# Interface substitutions in a minibinder against a Syntrophoarchaeum UPF0310 protein

The starting design was a 67-residue minibinder that laid its second helix across the target, the UPF0310 protein ENG09_06560 from Syntrophoarchaeum. All structures and binding effects were computed rather than measured, and may be mistaken.

Target sequence: MSHWLCILNRENFEVVMGKRIWGVSKRHKNQLMRVDVGDKLIFYLIGEKIGDEKKDSAIGGIFEVISRPYEDHKPVFPSQITKGEVYPYRVKVKPLLIPKEEVPFRPLIERLEFITNKKKWSGHLVGKAMREISERDYEVMRRWVEG

Starting binder sequence: QDLDEAAYRRMLRRYLRRRARRRAARAARGPLTEEEERELAEEEQEEFLAMYFRLMARLDAEERRRQ

This is the structural model for those sequences.
Amino acid sequence: MSHWLCILNRENFEVVMGKRIWGVSKRHKNQLMRVDVGDKLIFYLIGEKIGDEKKDSAIGGIFEVISRPYEDHKPVFPSQITKGEVYPYRVKVKPLLIPKEEVPFRPLIERLEFITNKKKWSGHLVGKAMREISERDYEVMRRWVEG
Amino acid sequence: QDLDEAAYRRMLRRYLRRRARRRAARAARGPLTEEEERELAEEEQEEFLAMYFRLMARLDAEERRRQ
């Protein structure tokens, strides 16, 4: 069983919540193809502006993978940033822990082992739609989300 | 490959210009406190990741269109 941090915006997270799928582009196919049934996914929401509100990075929820990887080109992920991308490499998911409100990410930075450069912490998240994390770091984040 | 690197460098230049403008605007109101410096540094990390996320999404969409 593996644990993954998945990086996305809030518009795409609405699809994860509503359609119970996670999907990545061709660039990240090899990571997605390593996902297995029973794996845990933590969804990291990037910092962004929505309307007049500035939202810092946060954790949106924790899901469990319930299917093997599959390919589907049906356009279900709206992206205000990109046109024509459909994130076709997918898994089906079920919720495990969905907080009432998204939970701030910044307080976790000092506690996460995969973030070795605490000042330039964003560098550990660039270049990845999803990354494998240790069970220890998963538990640190899960306990944070539980409150 | 070379196109991805050029796009990354353009994004990095935009990021650095935005960072400099934000810091200059804040500094015009007086010296930064330690707390204000910490908050600006965290905002800069958030912005860098968001700009990088948008860049990669554009590059992925362009690659898909060519196929």

Early in that helix, binder E42, Q45 and E46 met a patch around target S57, R106 and W121. In the middle, binder L49 and F53 rested on a largely hydrophobic surface. Farther along, binder D60 and R64 formed polar contacts with target loops.

## The helix beside target R106 and V126

The first candidate changed E to L at position 42 and F to M at position 48. Binder E42 had lain against target R106 and hydrogen-bonded to target W121, while binder F48 had covered target V126. In the predictions, this pair outperformed the starting design and became the running best.

Binder L42 packed against target R106 and W121, whereas binder M48 only grazed the surface. Leucine may have suited the tryptophan ring and the arginine's aliphatic stem, although neither substitution was tested alone.

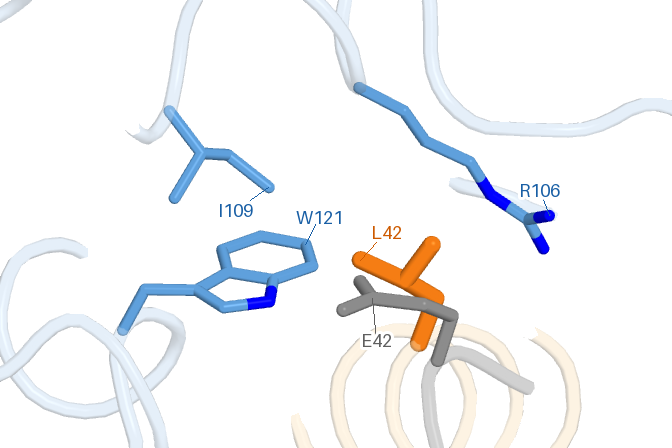
E to L at position 42 beside target R106, I109 and W121, with the old side chain gray, the new one orange and target residues blue. Throughout, dashed lines are the polar contacts of just the one model drawn; the description keeps to bonds found in a majority of the models.

Another candidate changed E to D at both positions 39 and 46. Each glutamate had formed a salt bridge with target R106, and binder E46 had also packed against target D56, S57 and W121, hydrogen-bonding to the serine. The pair was expected to weaken binding and was dropped. Binder D39 lost its bridge, while binder D46 kept the polar bonds but lost the packing, suggesting that aspartate, one methylene shorter, lacked reach.

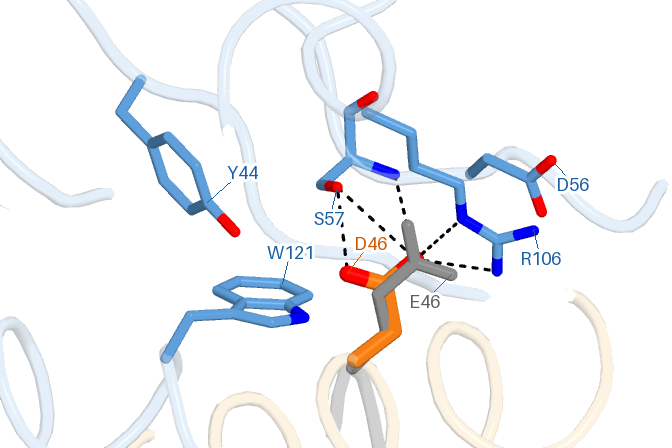
E to D at position 46, with target D56, S57, R106 and W121.

L to F at position 49 came with M to L at position 56. Binder L49 had nestled among target Y44, I46, L125 and V126, and binder M56 had leaned on target R27. The variant was predicted to bind far worse than the running best. No reliable bound arrangement emerged, but an aromatic ring may have been too bulky for the leucine's site.

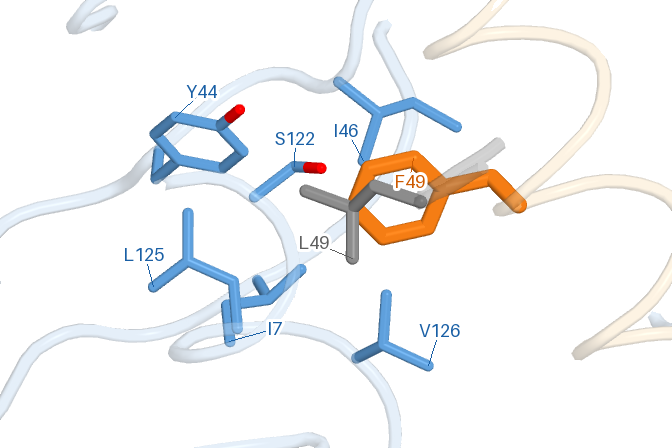
L to F at position 49, with target Y44, I46, L125 and V126.

## The contacts around target R106 and R27

L to F at position 42 was paired with D to K at position 60. Binder L42 had contacted target R106 and W121, while binder D60 had hydrogen-bonded to target S25 and formed a salt bridge with target R27. Placed in the running best, the pair shifted modelled binding sharply for the worse.

Binder F42 additionally reached target D56 and I109, but the bridge between binder E46 and target R106 disappeared. Binder K60 left the aspartate's partners and lay against target E85. The lost salt bridges probably outweighed any added packing.

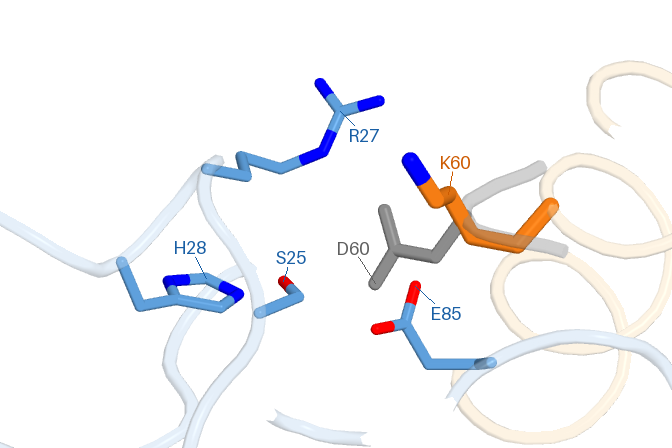
D to K at position 60, with target S25, R27 and E85.

D to K at position 60 was also combined with E to Q at position 46. The original acids had paired with target R27 and R106, respectively. Predicted binding after these substitutions was far worse than that of the running best. The binder could not be placed with confidence, plausibly because both target arginines had lost a negative partner.

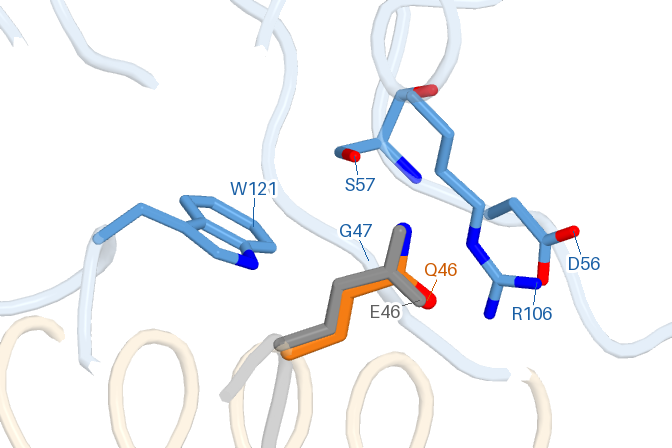
E to Q at position 46, laid onto the earlier design's pose near target D56, S57 and R106.

## The hydrophobic middle and its polar flanks

The next candidate carried F to A at position 53 and R to Q at position 64. Binder F53 had covered target L8, N9 and I46. Binder R64 had hydrogen-bonded to target H73 and the target G84 backbone, and rested on target V86. In computed standing, the candidate fell far below the running best.

Binder A53 scarcely reached target I46, and binder Q64 retained only the contact with target V86. Lost hydrophobic burial, lost hydrogen bonds or both could have been responsible.

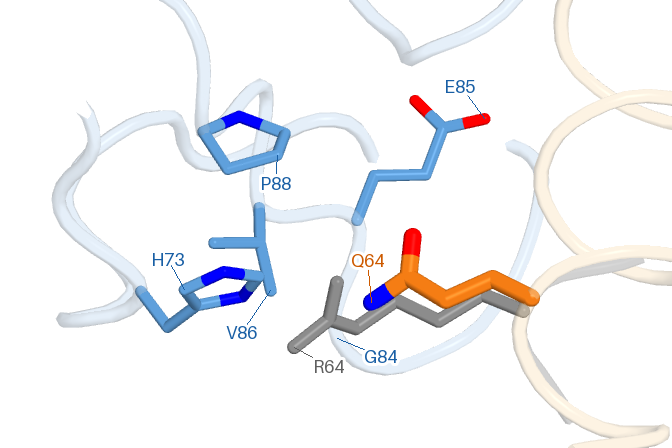
R to Q at position 64, with target H73, G84 and V86.

D to S at position 4 accompanied Q to W at position 45. In the running best, binder D4 on the first helix had formed a salt bridge with target R27. Binder Q45 had fitted against target K120, W121 and S122, hydrogen-bonding to the backbone of the latter two and to the serine side chain. The substitutions were expected to weaken binding greatly. No dependable pose was found; tryptophan probably could not reproduce the amide's hydrogen bonds, and serine carried no charge.

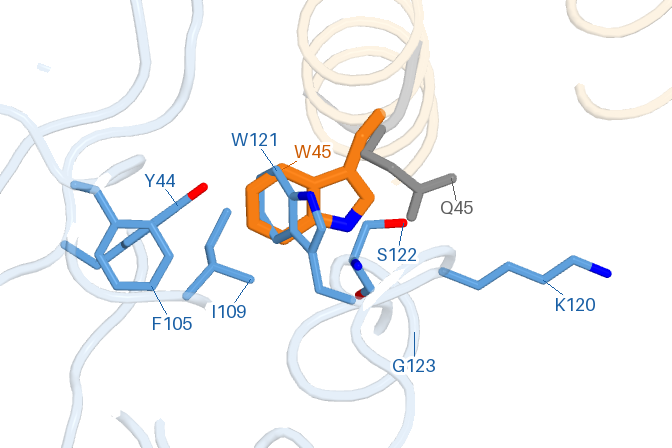
Q to W at position 45, laid onto the earlier design's pose near target K120, W121 and S122.

E to Q at position 43 was joined by L to W at position 49. Binder E43 had formed a salt bridge with target K54, and binder L49 had occupied the patch around target Y44 and L125. This variant bound much worse in the predictions, and its placement was uncertain. Crowding by the large indole ring was a plausible cause, alongside the neutralized charge.

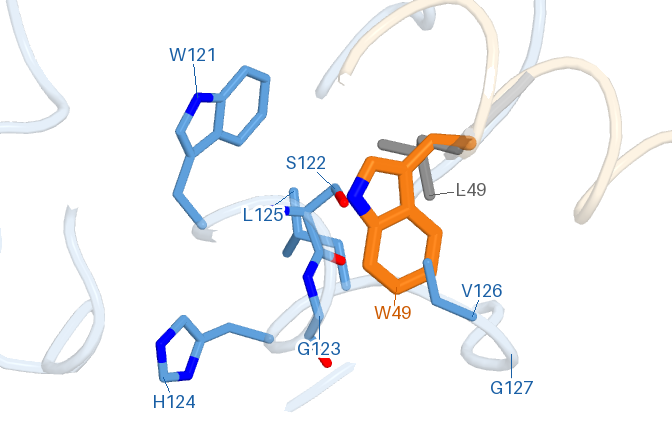
L to W at position 49, laid onto the earlier design's pose near target W121, L125 and V126.

A further candidate changed E to M at position 43 and E to V at position 46, replacing the salt-bridge partners of target K54 and R106. Introduced into the running best, these substitutions moved predicted binding in a strongly unfavorable direction. The model gave no trustworthy complex, possibly because nonpolar side chains could neither complement those charges nor hydrogen-bond to target S57.

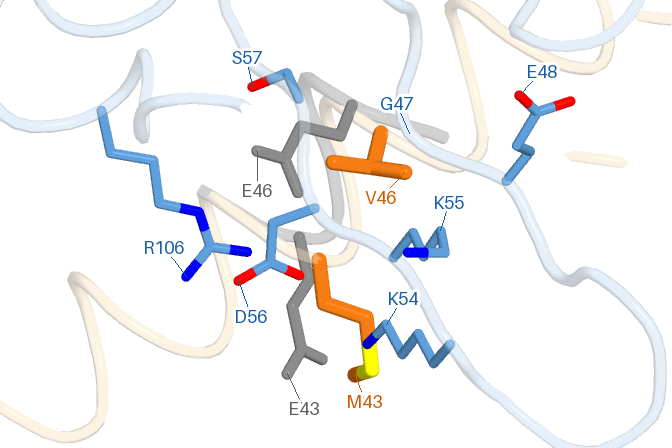
E to V at position 46 and E to M at position 43, laid onto the earlier design's pose near target K54, S57 and R106.

## The target's loops

Y to R at position 52 was tested with A to E at position 61. Binder Y52 had lain over target V126 and G127, and binder A61 against target T82. Modelled binding afterward was much poorer than that of the running best. Without a credible pose the cause remained open, though both substitutions put charge where uncharged side chains had packed.

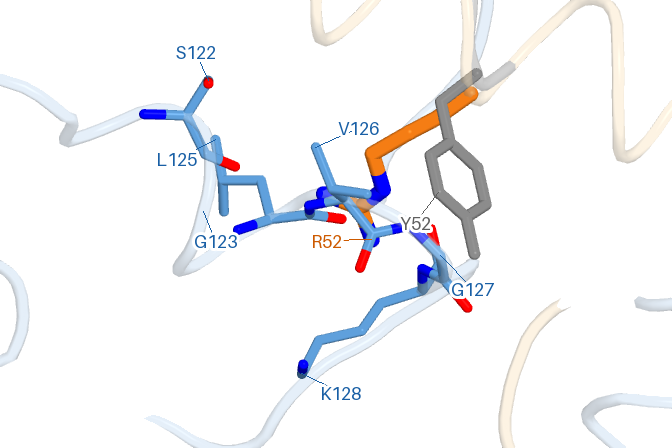
Y to R at position 52, laid onto the earlier design's pose near target V126, G127 and K128.

E to F at position 46 came with R to M at position 64. Binder E46 had bonded to target S57 and R106, and binder R64 to target H73 and G84. The pair was computed to underperform the running best by a wide margin. Its contacts could not be assigned reliably, but neither new side chain was likely to replace those polar bonds.

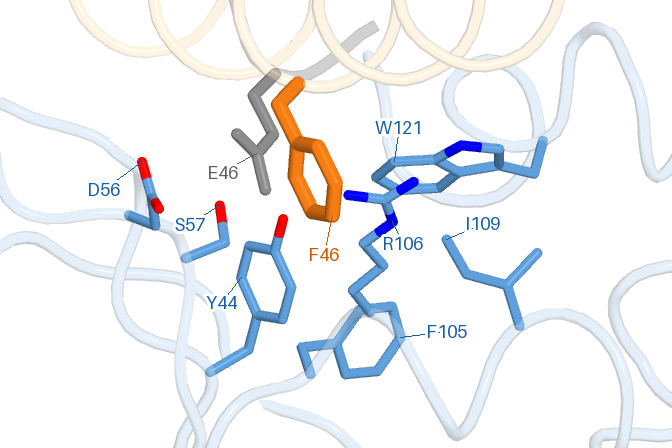
E to F at position 46, with target S57, R106 and W121.

D to L at position 60 and R to I at position 64 followed. Binder D60 had engaged target S25 and R27, and binder R64 had reached target H73, G84 and V86. These substitutions were expected to weaken binding severely. No convincing pose resulted, consistent with this end of the helix relying on polar side chains to hold the loops.

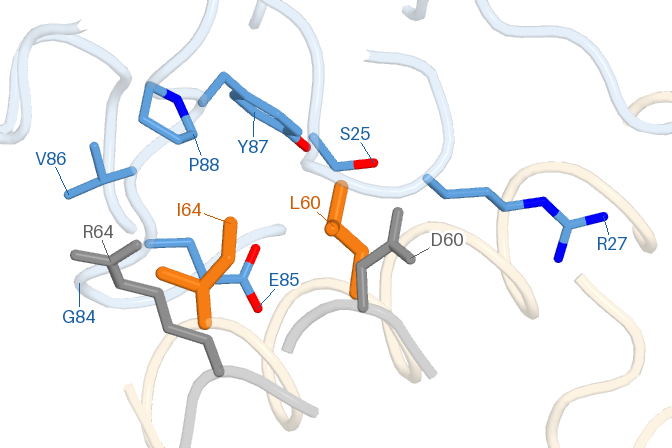
D to L at position 60 and R to I at position 64, with target S25, R27, G84 and V86.

## The surfaces around target Y44 and R27

D to E at position 4 was combined with L to I at position 49. Binder D4 had paired with target R27, and binder L49 had touched target Y44, I46, L125 and V126. The variant was predicted to bind better, and both substitutions were carried forward into the running best.

Binder E4 kept the salt bridge. Binder I49 held target Y44 and L125 but exchanged its other contacts for target W121 and S122, and binder M48 settled against target S122. Isoleucine's different branching at the same size may have fitted this surface better, although the longer acid could also have contributed.

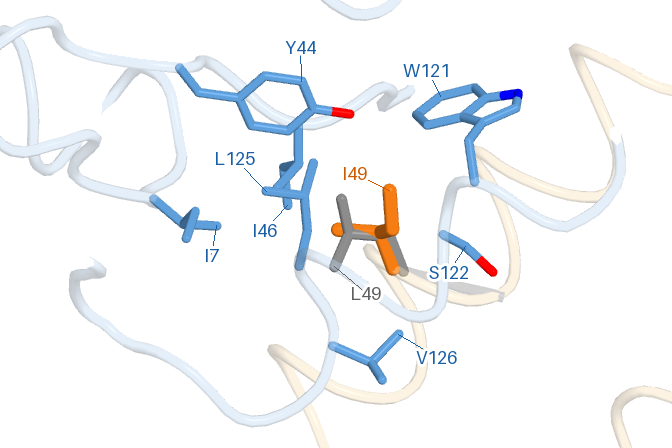
L to I at position 49, with target Y44, W121, S122 and L125.

D to P at position 2 and R to A at position 65 replaced residues that had no persistent target contact. Placed in the running best, they left predicted binding about where it was and were not retained. Neither new residue engaged the target, which probably explained the tolerance.

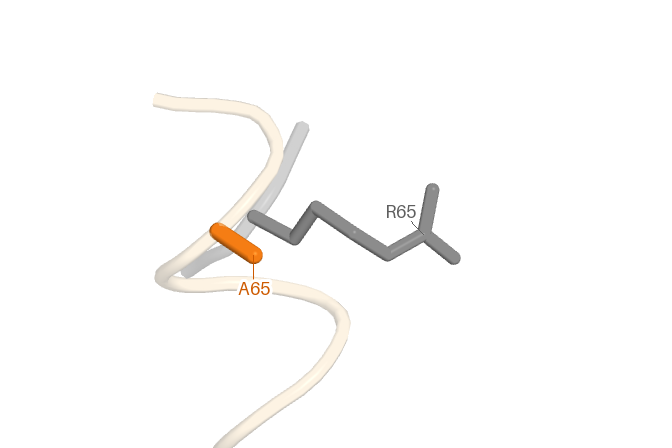
R to A at position 65, with no target residue close enough to be drawn.

L to I at position 3 accompanied M to E at position 56. Binder L3 had made no lasting target contact, whereas binder M56 had rested on target R27. Computed binding afterward was on par with that of the running best, which stayed unchanged.

Binder I3 remained uninvolved. Binder E56 contacted target R27 and G127 and hydrogen-bonded to target H28. These gains may have been offset as binder Y52 lost target G127 and binder R64 lost its bond to target G84.

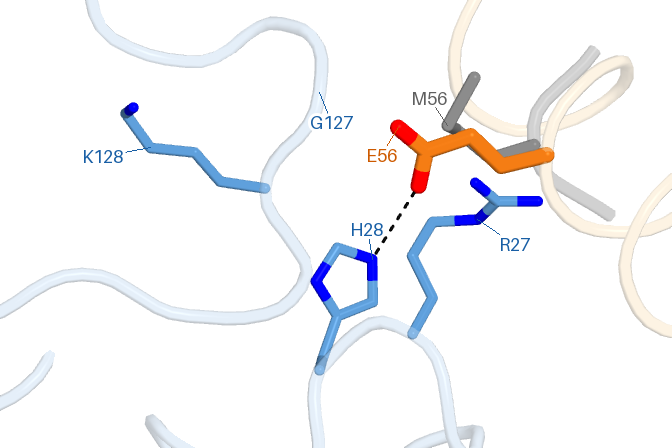
M to E at position 56, with target R27, H28 and G127.

## The helix between target W121 and H28

L to V at position 42 was paired with E to P at position 46. Both original residues had contacted target R106 and W121, and binder E46 had also hydrogen-bonded to target S57. The candidate's predicted standing was far below that of the running best.

Binder V42 made only a backbone hydrogen bond with target W121. Binder P46 packed against the site without the glutamate's polar bonds, and binder E43 lost its bridge to target K54. Besides these losses, proline may have strained the helix.

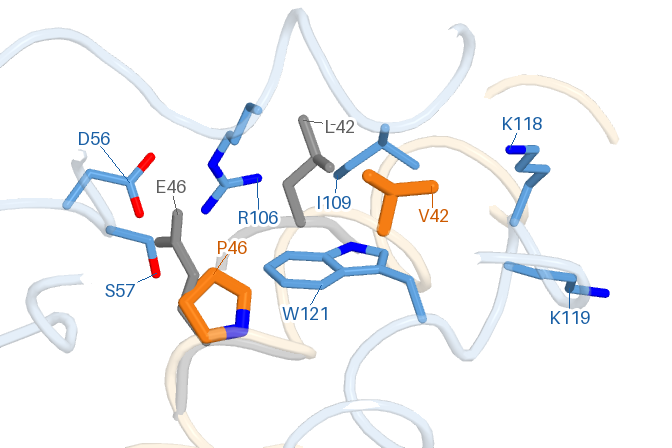
E to P at position 46 and L to V at position 42, with target S57, R106 and W121.

A to E at position 50 was combined with M to E at position 56. Binder A50 had only brushed target I46 and G47, and binder M56 had lain on target R27. The pair was expected to leave binding essentially as it was and was not adopted.

Binder E50 packed against target I46 and E48, and binder E56 again hydrogen-bonded to target H28. Target K54 switched its salt bridge from binder E43 to binder E46, while binder Y52 and R64 again lost target G127 and G84, respectively. Gains and losses appeared to balance.

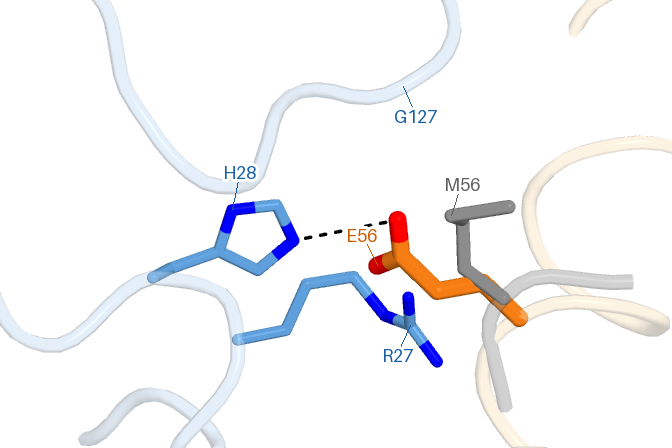
M to E at position 56, with target R27, H28 and G127.

## The whole interface

The best design overall carried D to E at position 4, E to L at position 42, F to M at position 48 and L to I at position 49. It was predicted to bind better than the start, with a confidently modelled interface.

Final binder sequence: QDLEEAAYRRMLRRYLRRRARRRAARAARGPLTEEEERELALEEQEEMIAMYFRLMARLDAEERRRQ

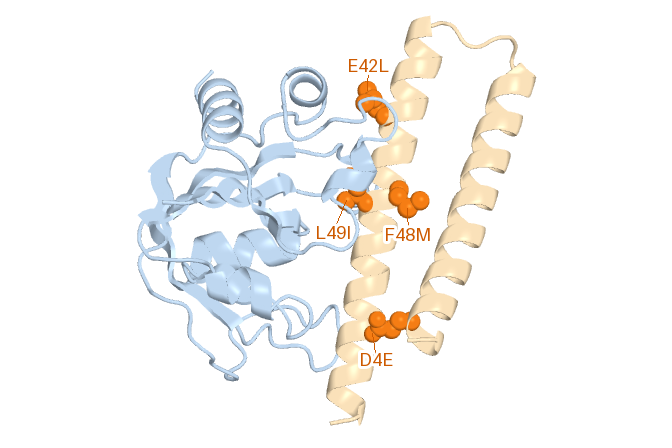
The final complex, with the target pale blue, the binder pale orange and side chains that differ from the start as orange spheres.

Because substitutions came in pairs, preferences at single positions remained inferences. The predictions favored a helix with a hydrophobic middle: a medium-sized aliphatic residue at binder position 49 against target Y44 and L125, and aromatics at binder positions 52 and 53. On one flank they favored binder L42 against target W121, binder Q45 bonded to the target backbone, and binder E43 and E46 facing target K54 and R106. On the other they favored acids at binder positions 4 and 60 for target R27, and binder R64 beside target G84.

Binder positions 2, 3, 50, 56 and 65 tolerated the substitutions tried, without predicted gain. The predictions disfavored every candidate that replaced binder E46, even with aspartate, as well as those that replaced binder D60 or R64 or put an aromatic ring at binder position 45 or 49.